# Recognition of an Arthrobacter biotin-requiring enzyme by an antibody Fv

The starting design was an antibody Fv with no reliably modelled position on its target, a biotin-requiring enzyme from Arthrobacter (possibly one domain of it). All structures and outcomes described here were computed, not measured.

Target sequence: MEILFPMMSGDPAEPGVLLEWRAPDGSAVAAYQVIAEVTVNKFDAEINTPVAGTLAWVVAEGDEVAQGAVIATIE

Starting Fv: VH: QVQLQESGPGLVKPSQTLSLTCSFSGFSFSTDINEIGWIRQPSGKGLEWLAHILLGGTEGYNPSLKSRLTISKDTSKNQVSLKITSVTAADTAVYFCARRIYFQTGFSSWGQGTLVTVSS VL: DIQMTQSTSSLSASVGDRVTITCRASQSINGQLNWYQQKPGKAVKLLIYWTSNLHSGVPSRFSGSGSGTDYTLTISSLQQEDFATYFCQQYSPPTVTFGQGTKLEIK

Backbone model:
């Protein structure tokens, strides 16, 4: 299952940043667990996984990420 | 295009189980990111979220009602069902199903609702 | 869980007015705040998602703003068709919570 960077602003071309991973790469995560913190402009958000599974990071902390892009997978 | 249609019994007696079905089209049940939620509205009152199911299988329930609620899916029929046990007059409402992409878009598509009356 | 309060249950205004509807969370939320429009006999419509994103097909006179606990829906020039009830909604996984609604009545 792919986890997407949320559409947080009225301008979909505005890039976001992955601020922090809240769960280690390769770790088991529970449904609804917070896995990352992201930002667009001045808005910070926590990203939850909707499913349990094994987390794999697709982007690194500090990466600029397009809104709607894949940031992680849960297997 | 996304379409949702609720169906239900119309009238249910107190203490019985209310069963509702949401039939949908315009998106694949094979994608994990689609979420179907059930929301109800008593006459003249606000919207109350009951439950949701991610089409990959993860369920969420309103904690105040959780002991009475069961949500389920039938992928072969493009249907999601909700059961509410031990109904009372307080369960009289219009029941909606609605679809969203998990945590991103809000409930972007809603059915027209189905009225359920709990009466002796 | 997080409570969503719409302090105004009904509001009257004239066509052409600027209207602001408010929604307050019981604790800070991450901007996962949506707005819906409900008219009698019609399906509920999503207007705004993630505080300020206008949903496809929604007129540009609608806008959203806010942060932390305080969020607003604004209609810049009220039209006859904007008579409806407006709900805010937040998501704190797994829980979805709606405000109680604000009925907008046009004079």
């Amino acid at each position: 299952m792919e986890i997407l960077f949320p559409m947080m602003s009225g301008d979909p071309a505005e890039p976001g940043v992955l601020l922090e991973w809240r769960a280690p790469d390769g770790s088991a995560v529970a449904a609804y667990q917070v896995i990352a913190e992201v930002t667009v402009n001045k808005f910070d958000a926590e990203i939850n996984t909707p499913v349990a599974g094994t987390l794999a990071w697709v982007v690194a902390e500090g990466d600029e990420v397009a809104q709607g892009a894949v940031i992680a997978t849960i297997e | 295009q996304v379409q949702l249609q609720e169906s239900g019994p119309g009238l249910v007696k107190p203490s019985q189980t209310l069963s509702l079905t949401c039939s949908f089209s315009g998106f694949s049940f094979s994608t994990d990111i689609n979420e179907i939620g059930w929301i109800r509205q008593p006459s003249g009152k606000g919207l109350e979220w009951l439950a949701h199911i991610l089409l990959g299988g993860t369920e969420g329930y309103n904690p105040s009602l959780k002991s009475r609620l069961t949500i389920s899916k039938d992928t072969s029929k493009n249907q999601v069902s909700l059961k509410i046990t031990s109904v009372t007059a307080a369960d009289t409402a219009v029941y909606f199903c609605a679809r969203r992409i998990y945590f991103q878009t809000g409930f972007s598509s809603w059915g027209q609702g189905t009225l359920v009356t709990v009466s002796s | 869980d997080i409570q969503m309060t719409q302090s105004t249950s009904s509001l009257s205004a004239s066509v052409g007015d600027r209207v602001t509807i408010t929604c307050r969370a019981s604790q800070s939320i991450n901007g996962q705040l949506n707005w819906y429009q409900q008219k009698p006999g019609k399906a509920v419509k999503l207007l705004i998602y993630w505080t300020s994103n206008l949903h496809s097909g929604v007129p540009s006179r609608f806008s959203g703003s806010g942060s932390g606990t305080d969020y607003t829906l604004t209609i810049s020039s009220l039209q006859q068709e904007d008579f409806a009830t407006y709900f805010c909604q937040q998501y704190s996984p797994p829980t979805v919570t709606f405000g109680q609604g604000t009925k907008l009545e046009i004079k």

Binder residues carry H: for the heavy chain or L: for the light chain, and target residues have no prefix. Numbering runs sequentially along each chain rather than by an antibody scheme. Each design was made from, and compared with, the best one so far, called the template.

## Design 1: L:N30H and L:N53L

The predicted outcome of L:N30H and L:N53L was a loss of target engagement. Two asparagines gave way to an imidazole in CDR-L1 and a hydrophobic side chain in CDR-L2. Neither Fv could be placed dependably, so no contact explained the loss, and the starting design remained the template.

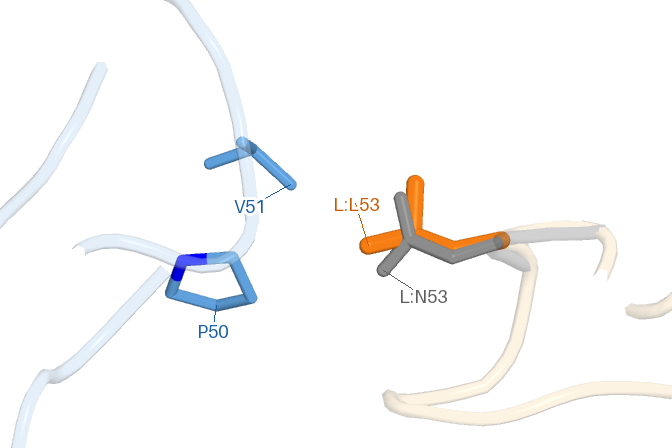
L:N53L near target P50 and V51, with the old binder laid onto the new pose (old side chain gray, new one orange, target residues blue). Dashes in these pictures mark polar contacts in a single prediction; some don't hold up in repeat predictions, and the text doesn't count them.

## Design 2: H:T58D and L:T95P

H:T58D and L:T95P produced weaker predicted binding. The pair put a negative charge in CDR-H2 and a third consecutive proline in CDR-L3. The binding mode stayed undefined, and neither substitution was kept.

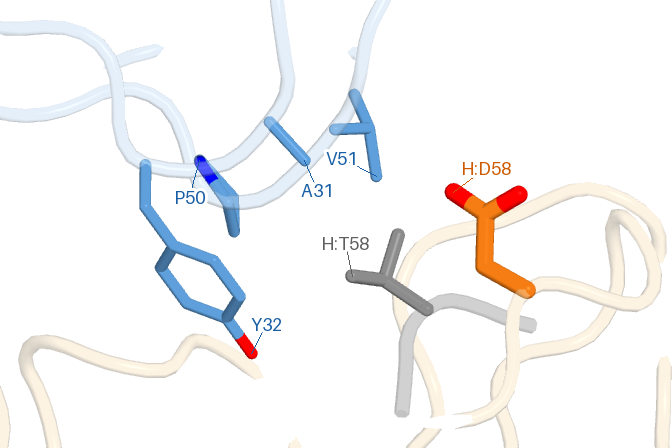
H:T58D with target A31, Y32, P50 and V51.

## Design 3: H:Y102V and H:Q104V

For H:Y102V with H:Q104V, the computed verdict was a loss. Short, branched valines replaced an aromatic ring and an amide in CDR-H3. The Fv still found no definite seat, and the template stood.

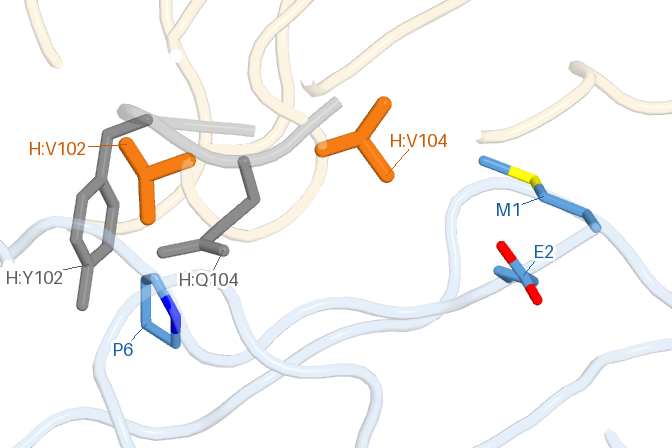
H:Y102V and H:Q104V with target M1, E2 and P6, the old binder overlaid on the new pose.

## Design 4: H:Y102R and L:W50Y

H:Y102R and L:W50Y were predicted to make binding weaker. CDR-H3 traded a ring for a flexible cation, while CDR-L2 received a smaller aromatic group. Lost ring surface may have mattered, but there were no trustworthy contacts to show it. Both were discarded.

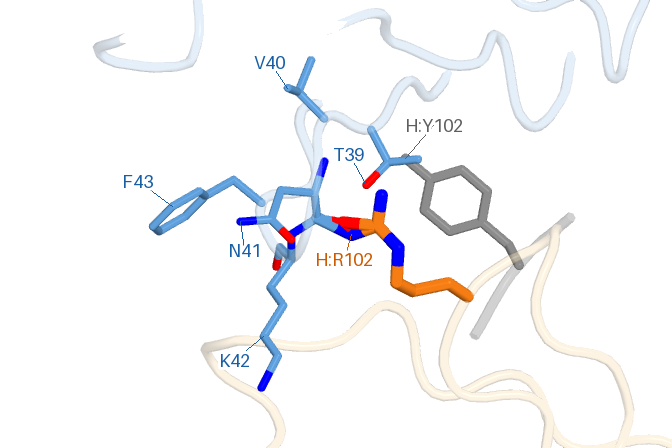
H:Y102R with target T39 through F43, the old binder overlaid on the new pose.

## Design 5: H:E59F and L:W50M

After H:E59F and L:W50M, the Fv was expected to hold the target more loosely than the template did. CDR-H2 exchanged an acid for a phenyl ring, and CDR-L2 lost its indole. Placement remained too uncertain to suggest a cause, and the starting design was retained.

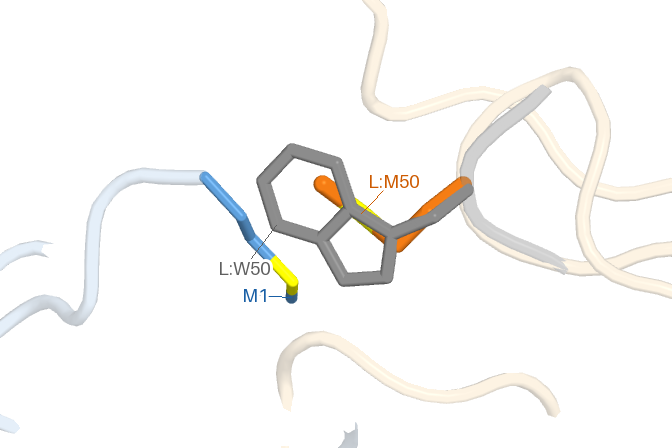
L:W50M with target M1, the old binder overlaid on the new pose.

## Design 6: H:G60A and L:N30T

Once H:G60A and L:N30T were made, the modelled interaction was strengthened. A defined complex emerged, in which H:A60 of CDR-H2 lay against target Y32 and L:T30 of CDR-L1 grazed D44.

Alanine offers a methyl group to an aromatic ring and restricts a backbone that glycine leaves free. The β-branched threonine may likewise have steadied its loop. Neither could be credited separately, and both entered the new template.

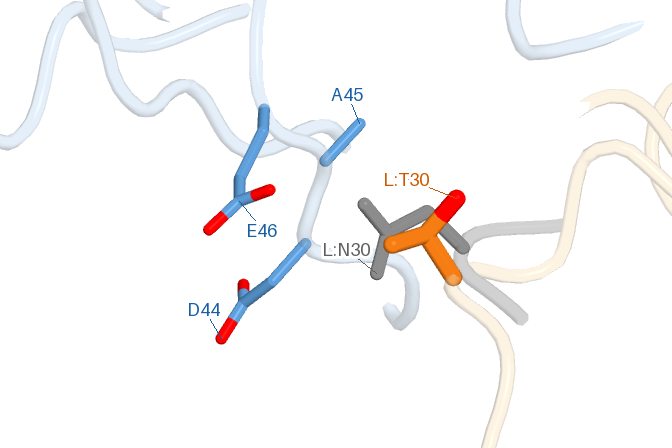
L:N30T with target D44, A45 and E46.

## Design 7: L:T30N and L:G31N

The result of L:T30N and L:G31N was a decline in predicted engagement. In the template, L:T30 had brushed D44 and L:G31 had made no persistent contact. With asparagine at both, the defined pose disappeared. So little direct contact was at stake that an effect on loop shape seemed plausible. The pair was rejected.

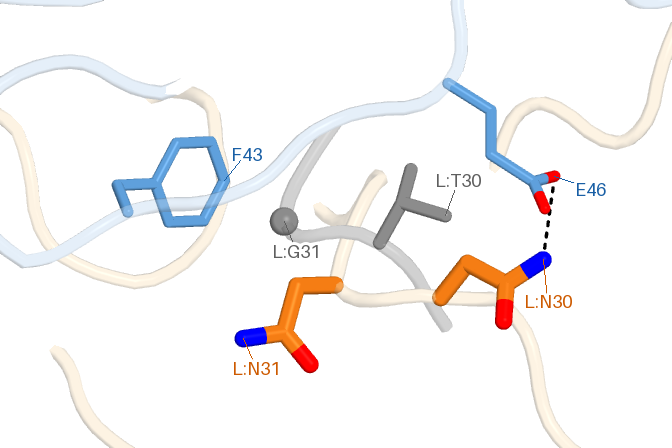
L:T30N and L:G31N with target F43 and E46.

## Design 8: H:Y102W and H:Q104D

H:Y102W and H:Q104D gave much weaker computed binding. H:Y102 had rested on target P50 and H:Q104 on M7, but the variant could no longer be positioned with confidence. The indole may have been too large beside the proline, or the carboxylate costly to bury against methionine. The template was unchanged.

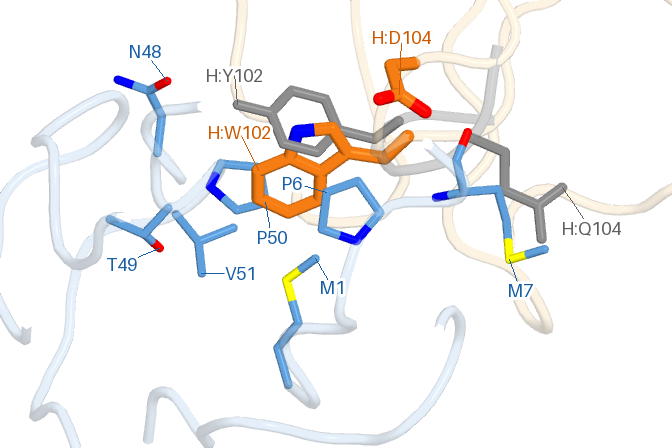
H:Y102W and H:Q104D with target residues including M7 and P50, the variant overlaid on the earlier pose.

## Design 9: H:T58D and H:Q104S

On H:T58D with H:Q104S, the prediction was unfavorable. H:T58 had fitted against Y32 and P50 while hydrogen bonding to the P50 backbone, and H:Q104 had reached M7. The variant had no settled orientation and was dropped. Ionized aspartate lacks both threonine's methyl group and its hydroxyl donor, and serine may have been too short to reach the methionine.

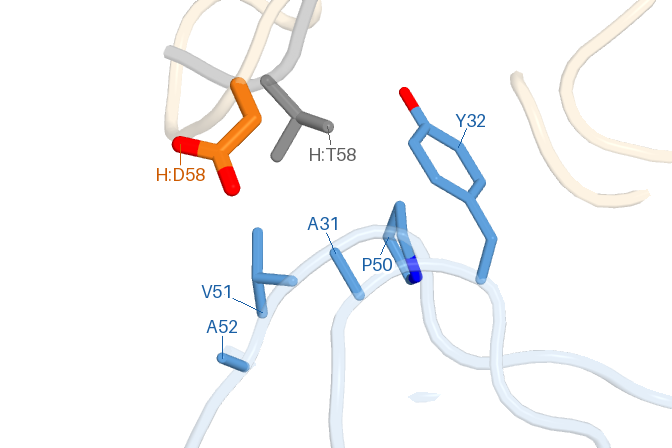
H:T58D with target A31, Y32, P50, V51 and A52.

## Design 10: H:I33Y and H:Q104M

According to the prediction, H:I33Y and H:Q104M made binding far stronger. In CDR-H1, H:I33 had contacted only target M1. The tyrosine kept that contact, extended to target L4 and formed a hydrogen bond with the E2 backbone. H:M104 lay against M7, as the glutamine had.

Tyrosine seemed well suited to this strand, which presents nonpolar side chains alongside accessible backbone. Methionine preserved glutamine's reach without its polar tip, probably a better match for M7. Their separate shares were unknown, and both were carried into the new template.

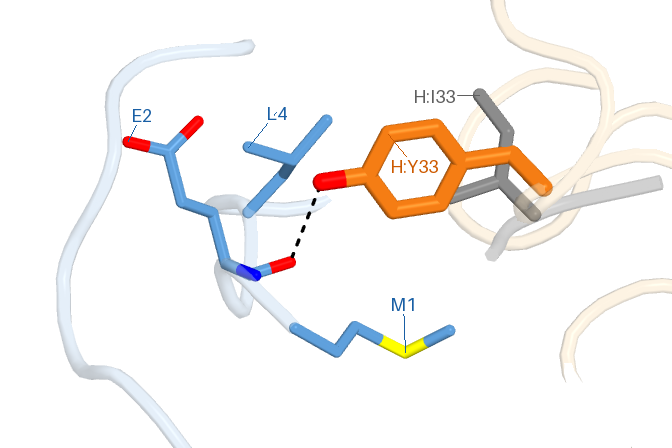
H:I33Y with target M1, E2 and L4.

## Design 11: H:T31S and L:Y49M

With H:T31S and L:Y49M, the modelled Fv gripped the target more tightly than the template did. Neither new side chain made a lasting target contact. H:T31 had made none either, and the framework residue L:Y49 had only skimmed M7 and G10.

The new contacts appeared elsewhere: L:T30 now packed against E46 and hydrogen bonded with it, including from backbone to backbone. The substitutions may have let the Fv settle slightly differently, bringing CDR-L1 up to that strand. This design became the template.

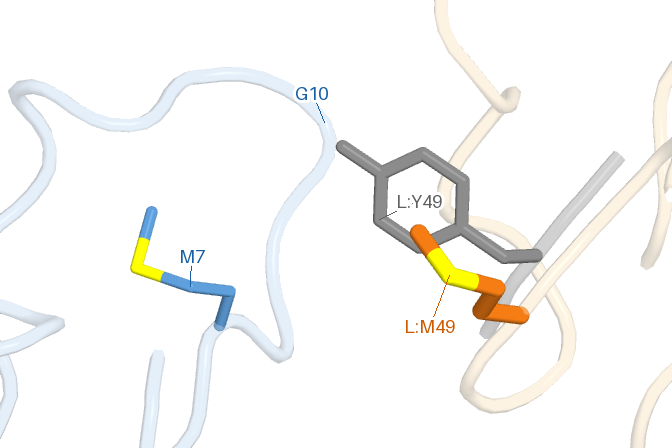
L:Y49M with target M7 and G10.

## Design 12: H:A60G and L:T30N

When H:A60G and L:T30N were introduced, the predicted interaction was severely undermined. Both restored starting residues. Glycine kept only a glancing contact with Y32, and asparagine gave up the packing and hydrogen bonds at E46 for a faint touch on D44.

In CDR-H3, H:F103 also lost its backbone hydrogen bond with M7, and H:M104 lost a contact with target L4. The alanine and threonine together thus appeared to keep the wider interface in register, and both stayed in the template.

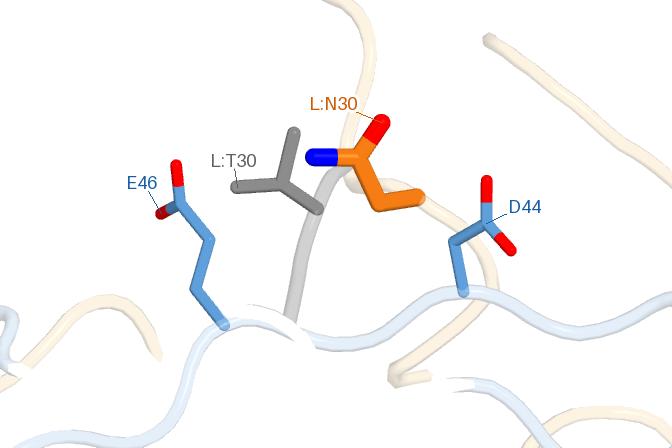
L:T30N with target D44 and E46.

## Design 13: H:L54F and L:Y91A

The computed outcome of H:L54F and L:Y91A was a large loss of engagement. Where H:L54 had met P50 alone, phenylalanine also reached M1 and V51. L:A91 lost the tyrosine's marginal contact with target Y32. H:M104 gained packing on P6, but the backbone bond between H:F103 and M7 was broken.

Added contact therefore did not mean a better fit. The larger ring may have displaced CDR-H3, or removing L:Y91 may have left that loop less supported. Neither substitution was adopted.

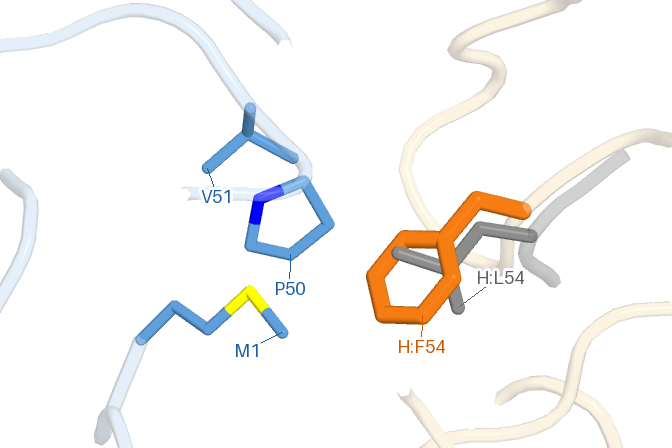
H:L54F with target M1, P50 and V51.

## Design 14: H:Y33N and L:P93V

H:Y33N and L:P93V led to far weaker predicted binding. H:Y33 had engaged target M1, E2 and L4, while L:P93 had nestled against Y32 and N48. Without them, no dependable pose remained. Asparagine probably could not span the strand as tyrosine did, and valine may have relaxed CDR-L3. The template was kept.

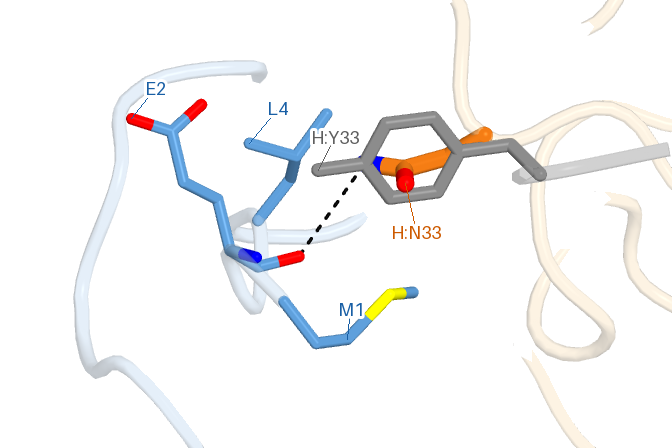
H:Y33N with target M1, E2 and L4.

## Design 15: H:T58D and H:Y102G

For H:T58D with H:Y102G, the computed verdict was a heavy loss. H:T58 had packed against Y32 and bonded to the P50 backbone, and H:Y102 had leaned on P50. The variant's position became indeterminate, plausibly because two partners of that proline were removed at once. It was set aside.

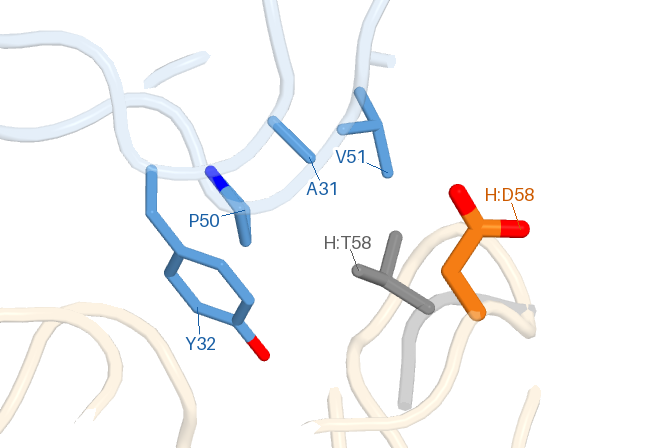
H:T58D with target A31, Y32, P50 and V51, the variant overlaid on the earlier pose.

## The resulting complex

Design 11 was the best overall, with a confidently modelled interface and far better predicted binding than the start. It carried H:T31S, H:I33Y, H:G60A, H:Q104M, L:N30T and L:Y49M.

Final Fv: VH: QVQLQESGPGLVKPSQTLSLTCSFSGFSFSSDYNEIGWIRQPSGKGLEWLAHILLGGTEAYNPSLKSRLTISKDTSKNQVSLKITSVTAADTAVYFCARRIYFMTGFSSWGQGTLVTVSS VL: DIQMTQSTSSLSASVGDRVTITCRASQSITGQLNWYQQKPGKAVKLLIMWTSNLHSGVPSRFSGSGSGTDYTLTISSLQQEDFATYFCQQYSPPTVTFGQGTKLEIK

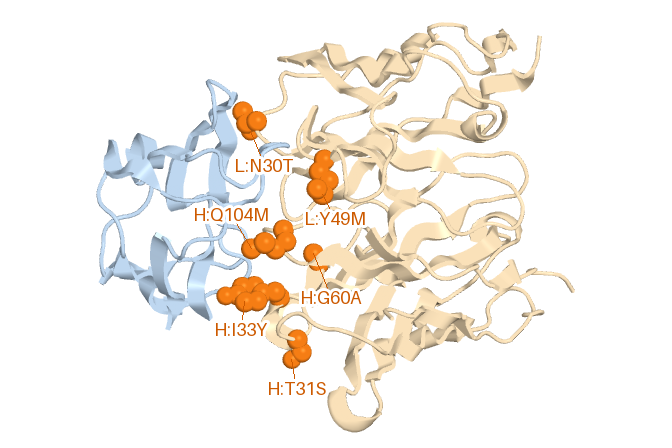
The whole final complex, with the target pale blue, the binder pale orange and side chains that differ from the start as orange spheres.

## What the target asks of a binder

The predictions favored nonpolar packing combined with hydrogen bonds to the target's backbone. Around Y32 and P50, this meant compact side chains at H:T58 and H:A60, a leucine at H:L54, and rings at H:H52, H:Y102, L:P93 and L:P94.

Along the target's M1 to S9 segment, they favored large aromatic or flexible hydrophobic groups at H:Y33, H:F103, H:M104 and L:W50. Hydrogen bonds to that segment's backbone came from H:Y33, the main chain of H:F103 and the polar L:N53. At E46, the favored partner was the small, hydroxyl-bearing L:T30.

The predictions disfavored designs with aspartate in place of H:T58, short side chains in place of H:M104, any tested replacement of H:Y102 or L:W50, or asparagine in place of H:Y33 or L:T30. Glycine in place of H:A60 and extra bulk at H:L54 also accompanied large losses. Because every substitution came with a partner, these cautions apply most firmly to the pairs examined.